The binder covered a largely hydrophobic stretch of beta strands on holo-[acyl-carrier-protein] synthase from Actinomycetes, a surface with acidic side chains at its margins and a helix alongside. Every structure and every verdict on binding here came from computation, and none from experiment.

Target sequence: MTVVGIGVDLVHVPSFADQLEQPGTTFATAFLPGERSDVRSRPSDSARHFAVRWAAKEAVVKAWSASLHGEPPVMDEQVHHLIEVVADAWGRPRIRLHGEVAKHLDGHALEVSLSHDGDYAIAYVVLSR

Starting minibinder: SRRLRIDLPAPPETAREVIELLVAVGREARRQGATPEQILDAIQRAAEQYLGRPVEPSLRGRR

Folding the sequences together gives this model.
Amino acid sequence: MTVVGIGVDLVHVPSFADQLEQPGTTFATAFLPGERSDVRSRPSDSARHFAVRWAAKEAVVKAWSASLHGEPPVMDEQVHHLIEVVADAWGRPRIRLHGEVAKHLDGHALEVSLSHDGDYAIAYVVLSR
Amino acid sequence: SRRLRIDLPAPPETAREVIELLVAVGREARRQGATPEQILDAIQRAAEQYLGRPVEPSLRGRR
């Protein structure tokens, strides 16, 4: 198994929350029903839980981009709904890929870690093959 | 912005160990009083050192 890409993203939660509330926002279309259900099942702080999932999706894109170093981009801008953050029974996150993203990354594995630091959410992603 | 000095542990051998390295870099940067931007920079620099090539910003589709 060889690491071929690494992505890290940091999201300012209050700013993300403001953008998520804007009329016509495209951020909400990024989240799948399972993700929305997971966030809604928590007692509070939906904005933080959405923000960290957004950071994870961005980190996956960055890790994938890094694996293509020197190559042209292969996907359009709207891939976030094809990158799902799911939690296991212990609340540990993992990435489930869909559609064209899943096809492009067939045979790859993703490791993810999510955390919060003050007003920020941080996602770490390692892509290996 | 000012670069933080963070000692890196022995080279990781697995994808999980790489993640743990990056998390440790971020925690140490925070302990040293780094701003969020400096924390991200420290993590990205550690990732670039491990990978041996640039860790690019988010790459959007193009035509």

The 63-residue binder met this surface with two helices, followed by a loop and a strand. Each design added swaps to the incumbent, the best design up to that point. Target residues are marked as such throughout, and all others belong to the binder.

## Design 1

The swaps were p.Arg16Glu, p.Glu56Phe and p.Gly61Ala. Arg16 in the first helix had formed a salt bridge with target Glu111, Glu56 in the strand had grazed target Lys62 and Ser65, and loop residue Gly61 had lacked a steady partner.

The modelled interface deteriorated sharply, and no reliable binding mode emerged. Placing an acid beside target Glu111 plausibly turned attraction into repulsion, although the other swaps may have contributed.

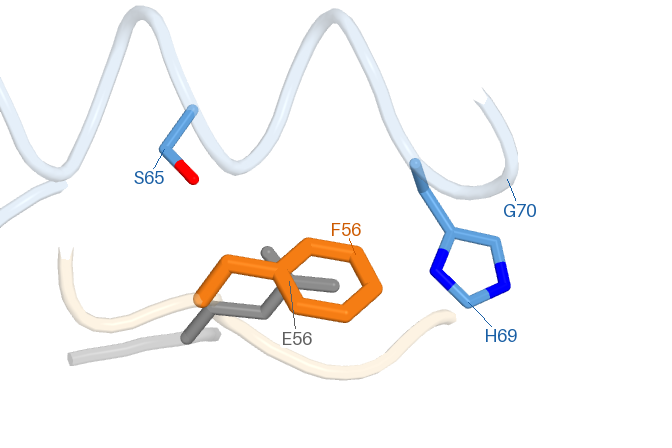
The swap p.Glu56Phe, old side chain in gray and new in orange, with target Ser65, His69 and Gly70 in blue. Dashes in these pictures mark polar contacts in a single prediction; some don't hold up in repeat predictions, and the text doesn't count them.

## Design 2

This design paired p.Tyr50Phe with p.Pro57Asp. Tyr50 in the second helix had rested on target Val3, while Pro57 in the strand had brushed target Lys62.

The modelled interface deteriorated. Both new residues kept those contacts, but Pro36 lost its packing on target Leu10. The local contacts did not explain the decline.

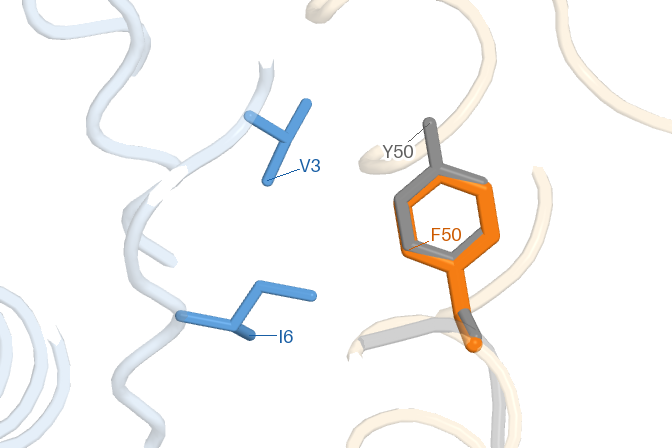
The swap p.Tyr50Phe beside target Val3 and Ile6.

## Design 3

Next came p.Pro36Ile and p.Leu59Met. Pro36 in the second helix had lain against target Leu10 and Tyr120, and Leu59 in the strand against target Ser65.

A large deterioration of the modelled interface followed. Ile36 retained both partners, whereas Met59 had no lasting contact. That loss, or the loss of proline's rigidity, may have been responsible.

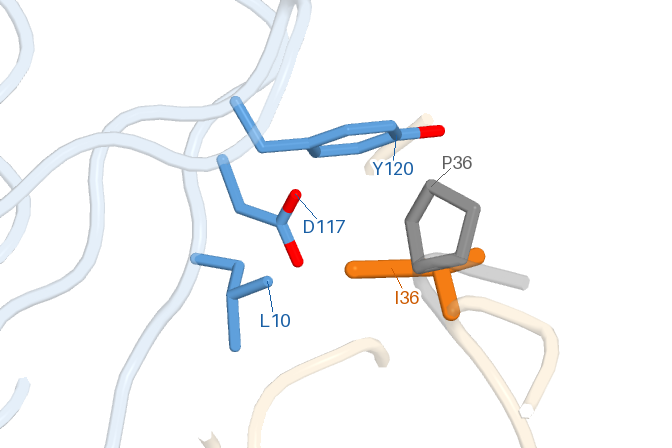
The swap p.Pro36Ile with target Leu10, Asp117 and Tyr120.

## Design 4

Here p.Ile43Thr and p.Tyr50Phe in the second helix joined p.Arg60Ser in the strand. Ile43 had packed against target Val8 and Tyr124, Tyr50 against target Val3, and Arg60 had just reached target Glu77.

The modelled interface deteriorated greatly. Thr43 kept the same neighbours, Phe50 added target Ile6, and Ser60 had no steady partner. Threonine, smaller and more polar than isoleucine, probably suited this nonpolar patch less well, though its effect was not isolated.

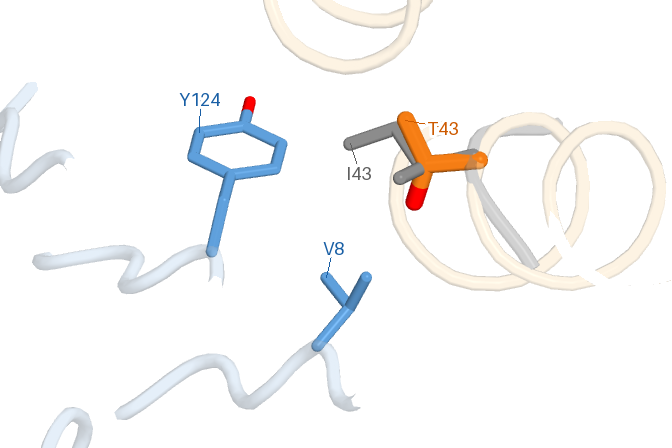
The swap p.Ile43Thr with target Val8 and Tyr124.

## Design 5

Each helix took a swap, p.Ile19Lys in the first and p.Leu51Phe in the second. Ile19 had nestled among target Glu111, Val112, Ser113, Tyr124 and Val126, and Leu51 had covered target Ile6.

The pair made the modelled interface deteriorate severely, leaving the binder's placement uncertain. Partly burying a lysine charge may have cost more than the nearby target glutamate could repay, and the phenylalanine may also have been too bulky.

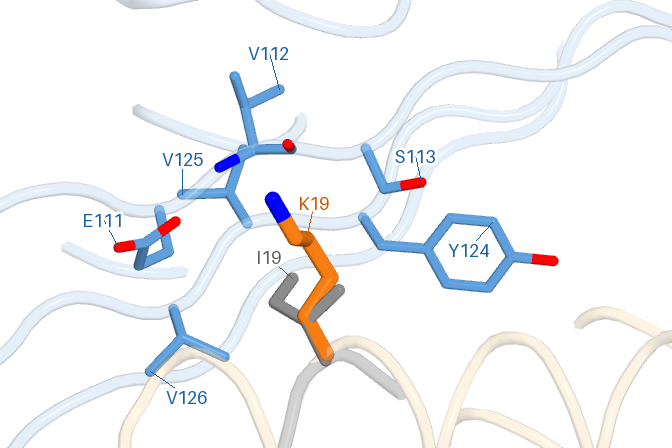
The swap p.Ile19Lys, laid onto the earlier pose, with target Glu111, Val112, Ser113, Tyr124, Val125 and Val126.

## Design 6

This design combined p.Ala15Leu, p.Pro36Val and p.Val55Ile. Ala15 in the first helix had lightly touched target Met1, Val3, Glu111, Val126 and Ser128. Pro36 had sat on target Leu10 and Tyr120, and Val55 in the strand had skimmed target Ile6.

Again the modelled interface deteriorated steeply, with no dependable pose. Leucine might have crowded the space around position 15, but this remained conjecture.

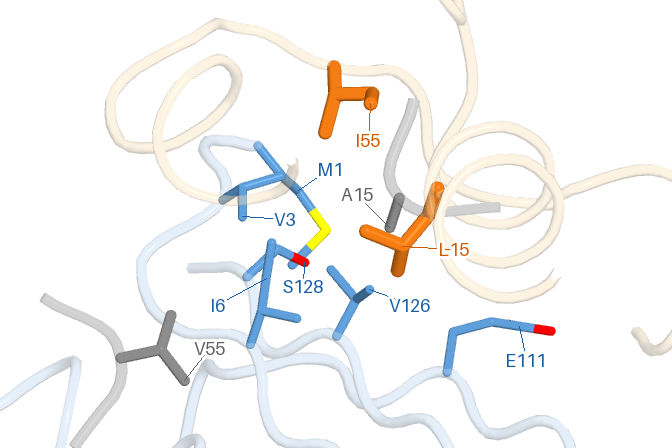
The swaps p.Ala15Leu and p.Val55Ile with target Met1, Val3, Ile6, Glu111, Val126 and Ser128.

## Design 7

The swaps p.Arg16Ile, p.Val23Asn and p.Arg60Lys came together. Arg16 had paired with target Glu111, Val23 in the first helix had leaned on target Tyr124, and Arg60 had grazed target Glu77.

The modelled interface deteriorated by a wide margin, and the binder could not be placed reliably. Removing a salt bridge and making a hydrophobic contact polar were both plausible causes.

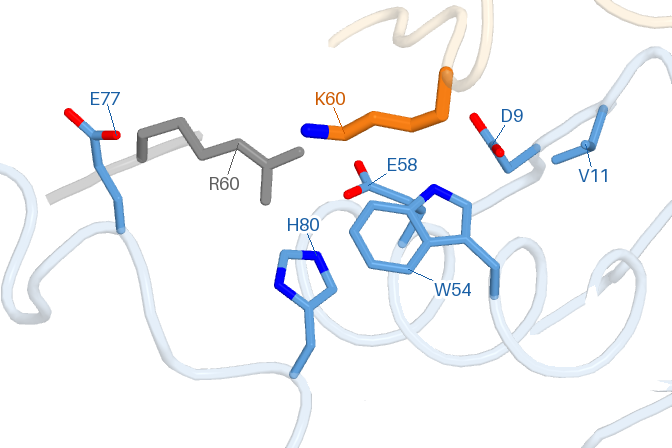
The swap p.Arg60Lys, laid onto the earlier pose, with target Asp9, Val11, Trp54, Glu58, Glu77 and His80.

## Design 8

Here p.Val23Ala accompanied p.Pro54Gln. Val23 had packed against target Tyr124, while Pro54 in the loop had made no persistent contact.

The result was a severe deterioration of the modelled interface, with no trustworthy pose. Alanine may have left the target tyrosine poorly covered, and glutamine may have loosened a loop that proline had restrained.

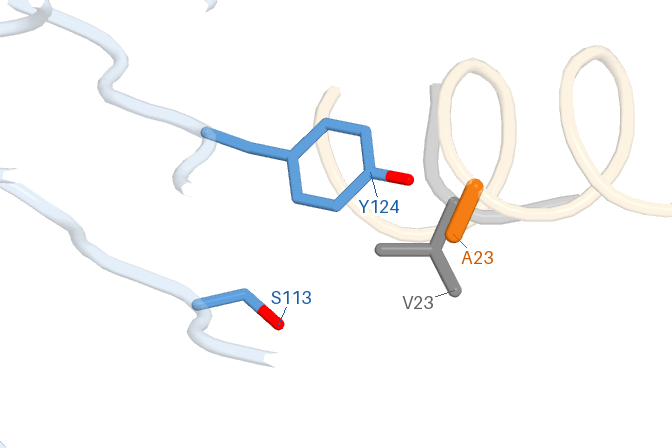
The swap p.Val23Ala beside target Ser113 and Tyr124.

## Design 9

The swaps were p.Ala15Pro, p.Ile19Val and p.Val55Ile. Ala15 had made only glancing contacts, including target Val3 and Ser128. Ile19 had spanned target Glu111 to Ser113, Tyr124 and Val126, and Val55 had skimmed target Ile6.

The modelled interface improved, and this design became the incumbent. Pro15 settled onto target Val3 and Ser128, Val19 kept target Glu111, Ser113 and Val126, and Arg16 gained packing against target Glu111. Ile55 only brushed target Ile6, Lys62 and Ala66. The first helix probably sat more snugly, although no single swap could be credited.

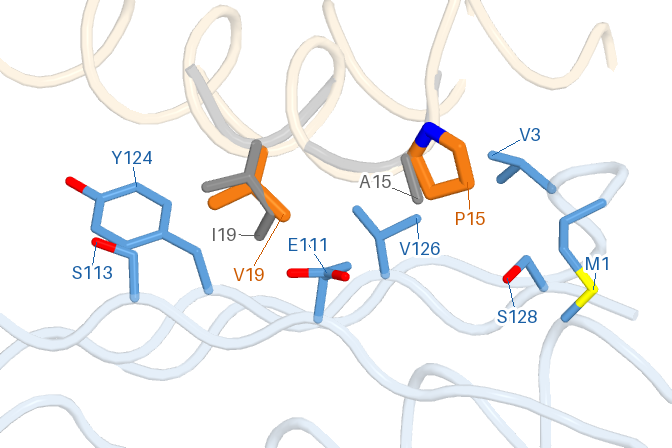
The swaps p.Ile19Val and p.Ala15Pro with target Met1, Val3, Glu111, Ser113, Tyr124, Val126 and Ser128.

## Design 10

The loop and strand received p.Arg53Leu, p.Ile55Val and p.Arg60His. Arg53 had hydrogen-bonded to the backbone of target Val4 and Ala66 and rested on target His69. Ile55 had brushed target Ile6, Lys62 and Ala66, and Arg60 had lain against target Asp76.

The modelled interface deteriorated greatly. In a shifted pose, Leu53 met target Val3 and Ile6, Val55 packed against target Ile6, and His60 found no steady partner. Pro54 gained contacts, including a backbone hydrogen bond with target Ile6, but Leu22, Pro36 and Tyr50 lost their packing on target Tyr124, Leu10 and Val3, respectively. The loop's gains apparently came at the helices' expense.

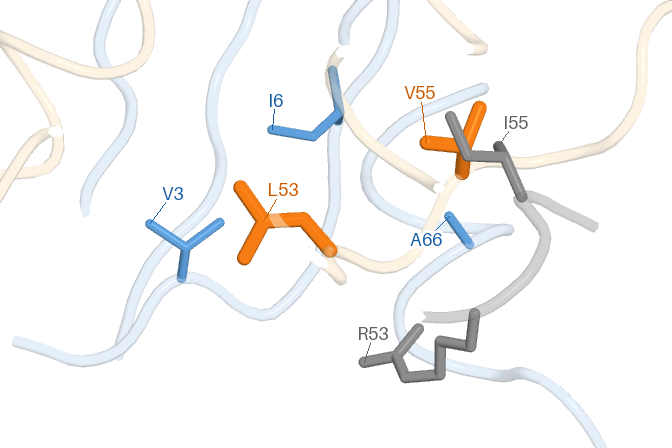
The swaps p.Arg53Leu and p.Ile55Val with target Val3, Ile6 and Ala66, the old binder laid onto the new pose.

## Design 11

This design carried p.Asp7Pro, p.Ile55Val and p.Pro57Val. Loop residue Asp7 had made no steady contact, Ile55 had lightly touched target Ile6, Lys62 and Ala66, and Pro57 had grazed target Ser65.

An improvement in the modelled interface made this the new incumbent. The pose moved, with Val55 packing on target Ile6, Val57 just reaching target Val8 and Lys62, and Pro7 still unpartnered. Leu51 and Glu56 gained packing, Pro36 and Leu40 lost some, and Arg53 lost its hydrogen bond to target Val4. Proline lacks a backbone NH and fits beta strands poorly, so valine at 57 may have helped the strand pair with the target, though the swap was not tested alone.

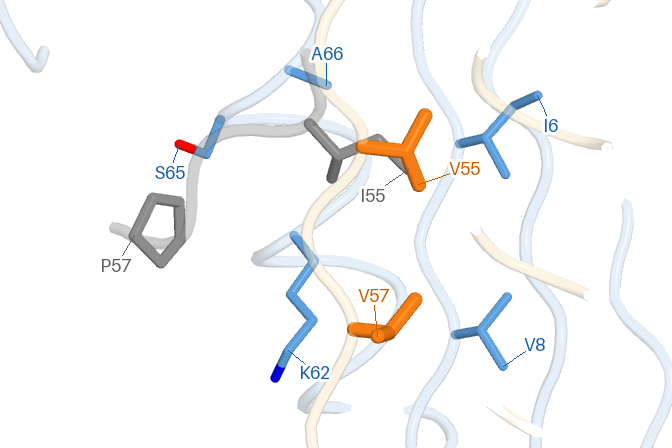
The swaps p.Ile55Val and p.Pro57Val with target Ile6, Val8, Lys62, Ser65 and Ala66.

## Design 12

Histidines entered through p.Val19His and p.Arg53His. Val19 had packed against target Glu111, Ser113 and Val126, while Arg53 had loosely touched target Val4, Ala66, Ser67 and His69.

The modelled interface deteriorated sharply. His19 additionally reached target Val112 and Tyr124, and His53 rested on target Ala66 and His69. However, Val18, Leu22 and Val55 lost their packing on target Val126, Tyr124 and Ile6, respectively. A larger, polar residue at 19 may have won contacts by displacing its neighbours.

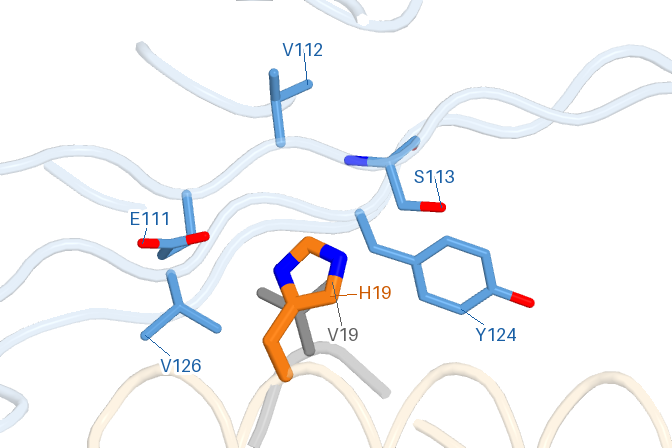
The swap p.Val19His among target Glu111, Val112, Ser113, Tyr124 and Val126.

## Design 13

The swaps were p.Arg16Gln and p.Ser58Lys. Arg16 had held target Glu111 through packing and a salt bridge, and had hydrogen-bonded to the backbone of target Val112. Ser58 in the strand had hydrogen-bonded to target Asp9 and Lys62 and paired backbones with target Leu10.

Together they made the modelled interface deteriorate heavily. Gln16 scarcely reached target Glu111, and Lys58 kept only the backbone bond. The lost side-chain interactions were the likely cause, and lysine's positive charge did not secure a contact with target Asp9.

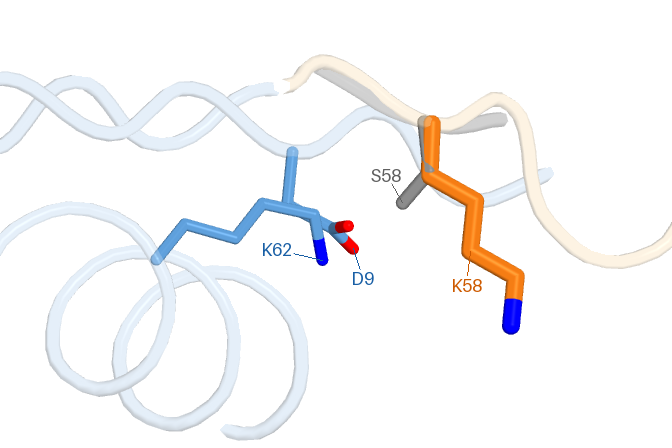
The swap p.Ser58Lys beside target Asp9 and Lys62.

## Design 14

The swaps p.Arg53Leu and p.Arg60His returned on the current incumbent. Arg53 had skimmed target Val4, Ala66, Ser67 and His69. Arg60 had paired backbones with target Leu10 and His12 and packed against target Val11 and Phe27.

The modelled interface improved, and both swaps were carried forward. Leu53 covered target Val3 and Ile6. His60 kept the backbone bonds, hydrogen-bonded to target Asp9 and packed against target Glu58. Pro54 gained a backbone bond with target Ile6 and Pro36 regained target Leu10, while Val19, Ala47 and Tyr50 gave up some packing.

This sequence differed from design 10 only by Pro7 and Val57, so the value of the same swaps depended on their background. A strand already lying along the target probably put histidine within reach of its partners.

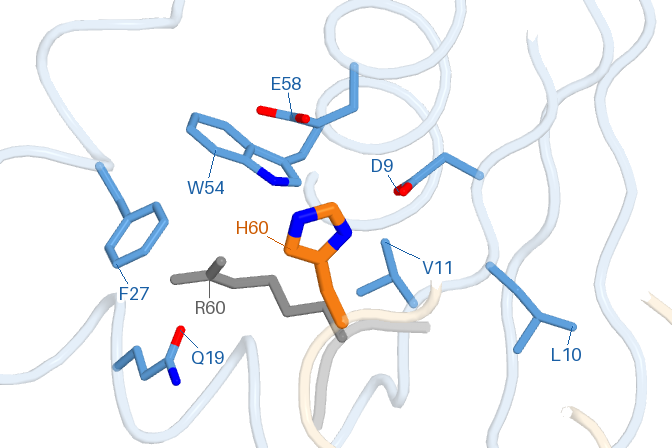
The swap p.Arg60His with target Asp9, Leu10, Val11, Gln19, Phe27, Trp54 and Glu58.

## Design 15

This design combined p.Pro36Ser, p.Val57Ile and p.Leu59His. Pro36 and Leu59 had both rested on target Leu10 and Tyr120, and Val57 had grazed target Val8.

The modelled interface was essentially unchanged, so the incumbent stayed. Ser36 only brushed proline's former partners, His59 kept target Leu10 alone, and Ile57 packed against target Val8. Small gains and losses may have cancelled.

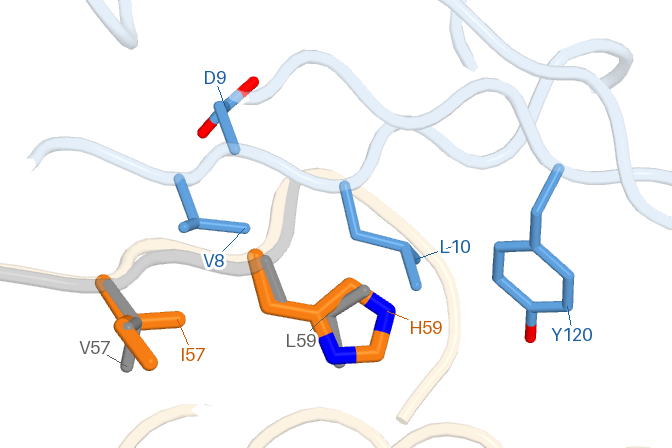
The swaps p.Leu59His and p.Val57Ile with target Val8, Asp9, Leu10 and Tyr120.

## Design 16

Here p.Val18Phe and p.Arg30Gln in the first helix joined p.Ser58Asp. Val18 had packed against target Val126, and Arg30 had formed a salt bridge with target Asp117. Ser58 had hydrogen-bonded to target Asp9 and paired backbones with target Val8 and Leu10.

The modelled interface deteriorated severely, leaving no credible pose. Crowding at 18, a lost salt bridge at 30 and repulsion between Asp58 and target Asp9 were all possible reasons.

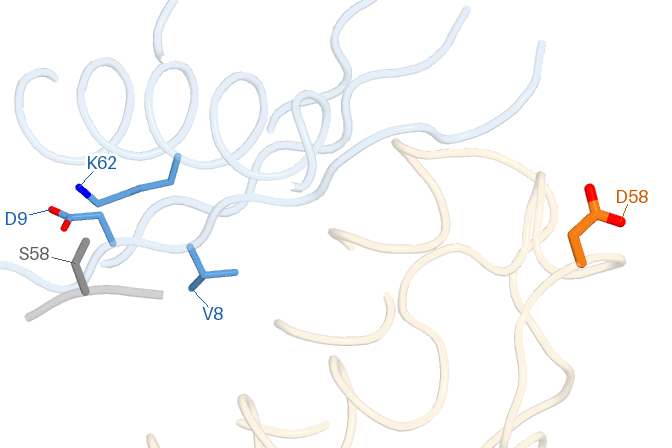
The swap p.Ser58Asp, laid onto the earlier pose, with target Val8, Asp9 and Lys62.

## What the predictions favored

Design 14 was the overall best, with a confidently predicted interface that was greatly improved over the start. It carried p.Asp7Pro, p.Ala15Pro, p.Ile19Val, p.Arg53Leu, p.Pro57Val and p.Arg60His, position 55 having returned to valine.

Final sequence: SRRLRIPLPAPPETPREVVELLVAVGREARRQGATPEQILDAIQRAAEQYLGLPVEVSLHGRR

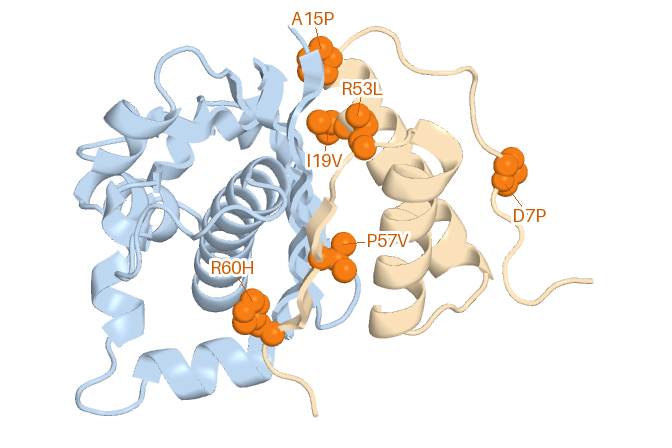
The whole final complex, with the target in pale blue, the binder in pale orange and side chains that differ from the start as orange spheres.

On the helices, the predictions favored nonpolar side chains of modest size: Pro15 on target Val3, Val18 and Val19 on target Val126, Leu22, Val23 and Ile43 around target Tyr124, and Pro36 and Leu40 on target Leu10. Arginines at 16 and 30 flanked this core, pairing with target Glu111 and Asp117.

They also favored a loop and strand whose backbone, at positions 54, 56, 58 and 60, paired with target Ile6, Val8, Leu10 and His12. Nonpolar Leu53, Val55 and Leu59 supplied packing, while polar Ser58 and His60 hydrogen-bonded to target Asp9. Leu53 and His60 were favored only once Pro7 and Val57 were present.

The predictions argued against removing the flanking arginines, placing bulky or polar residues in the helical core, shrinking Val23, or putting either charge at 58. Each warning rested on combined swaps, so none established the effect of one residue alone.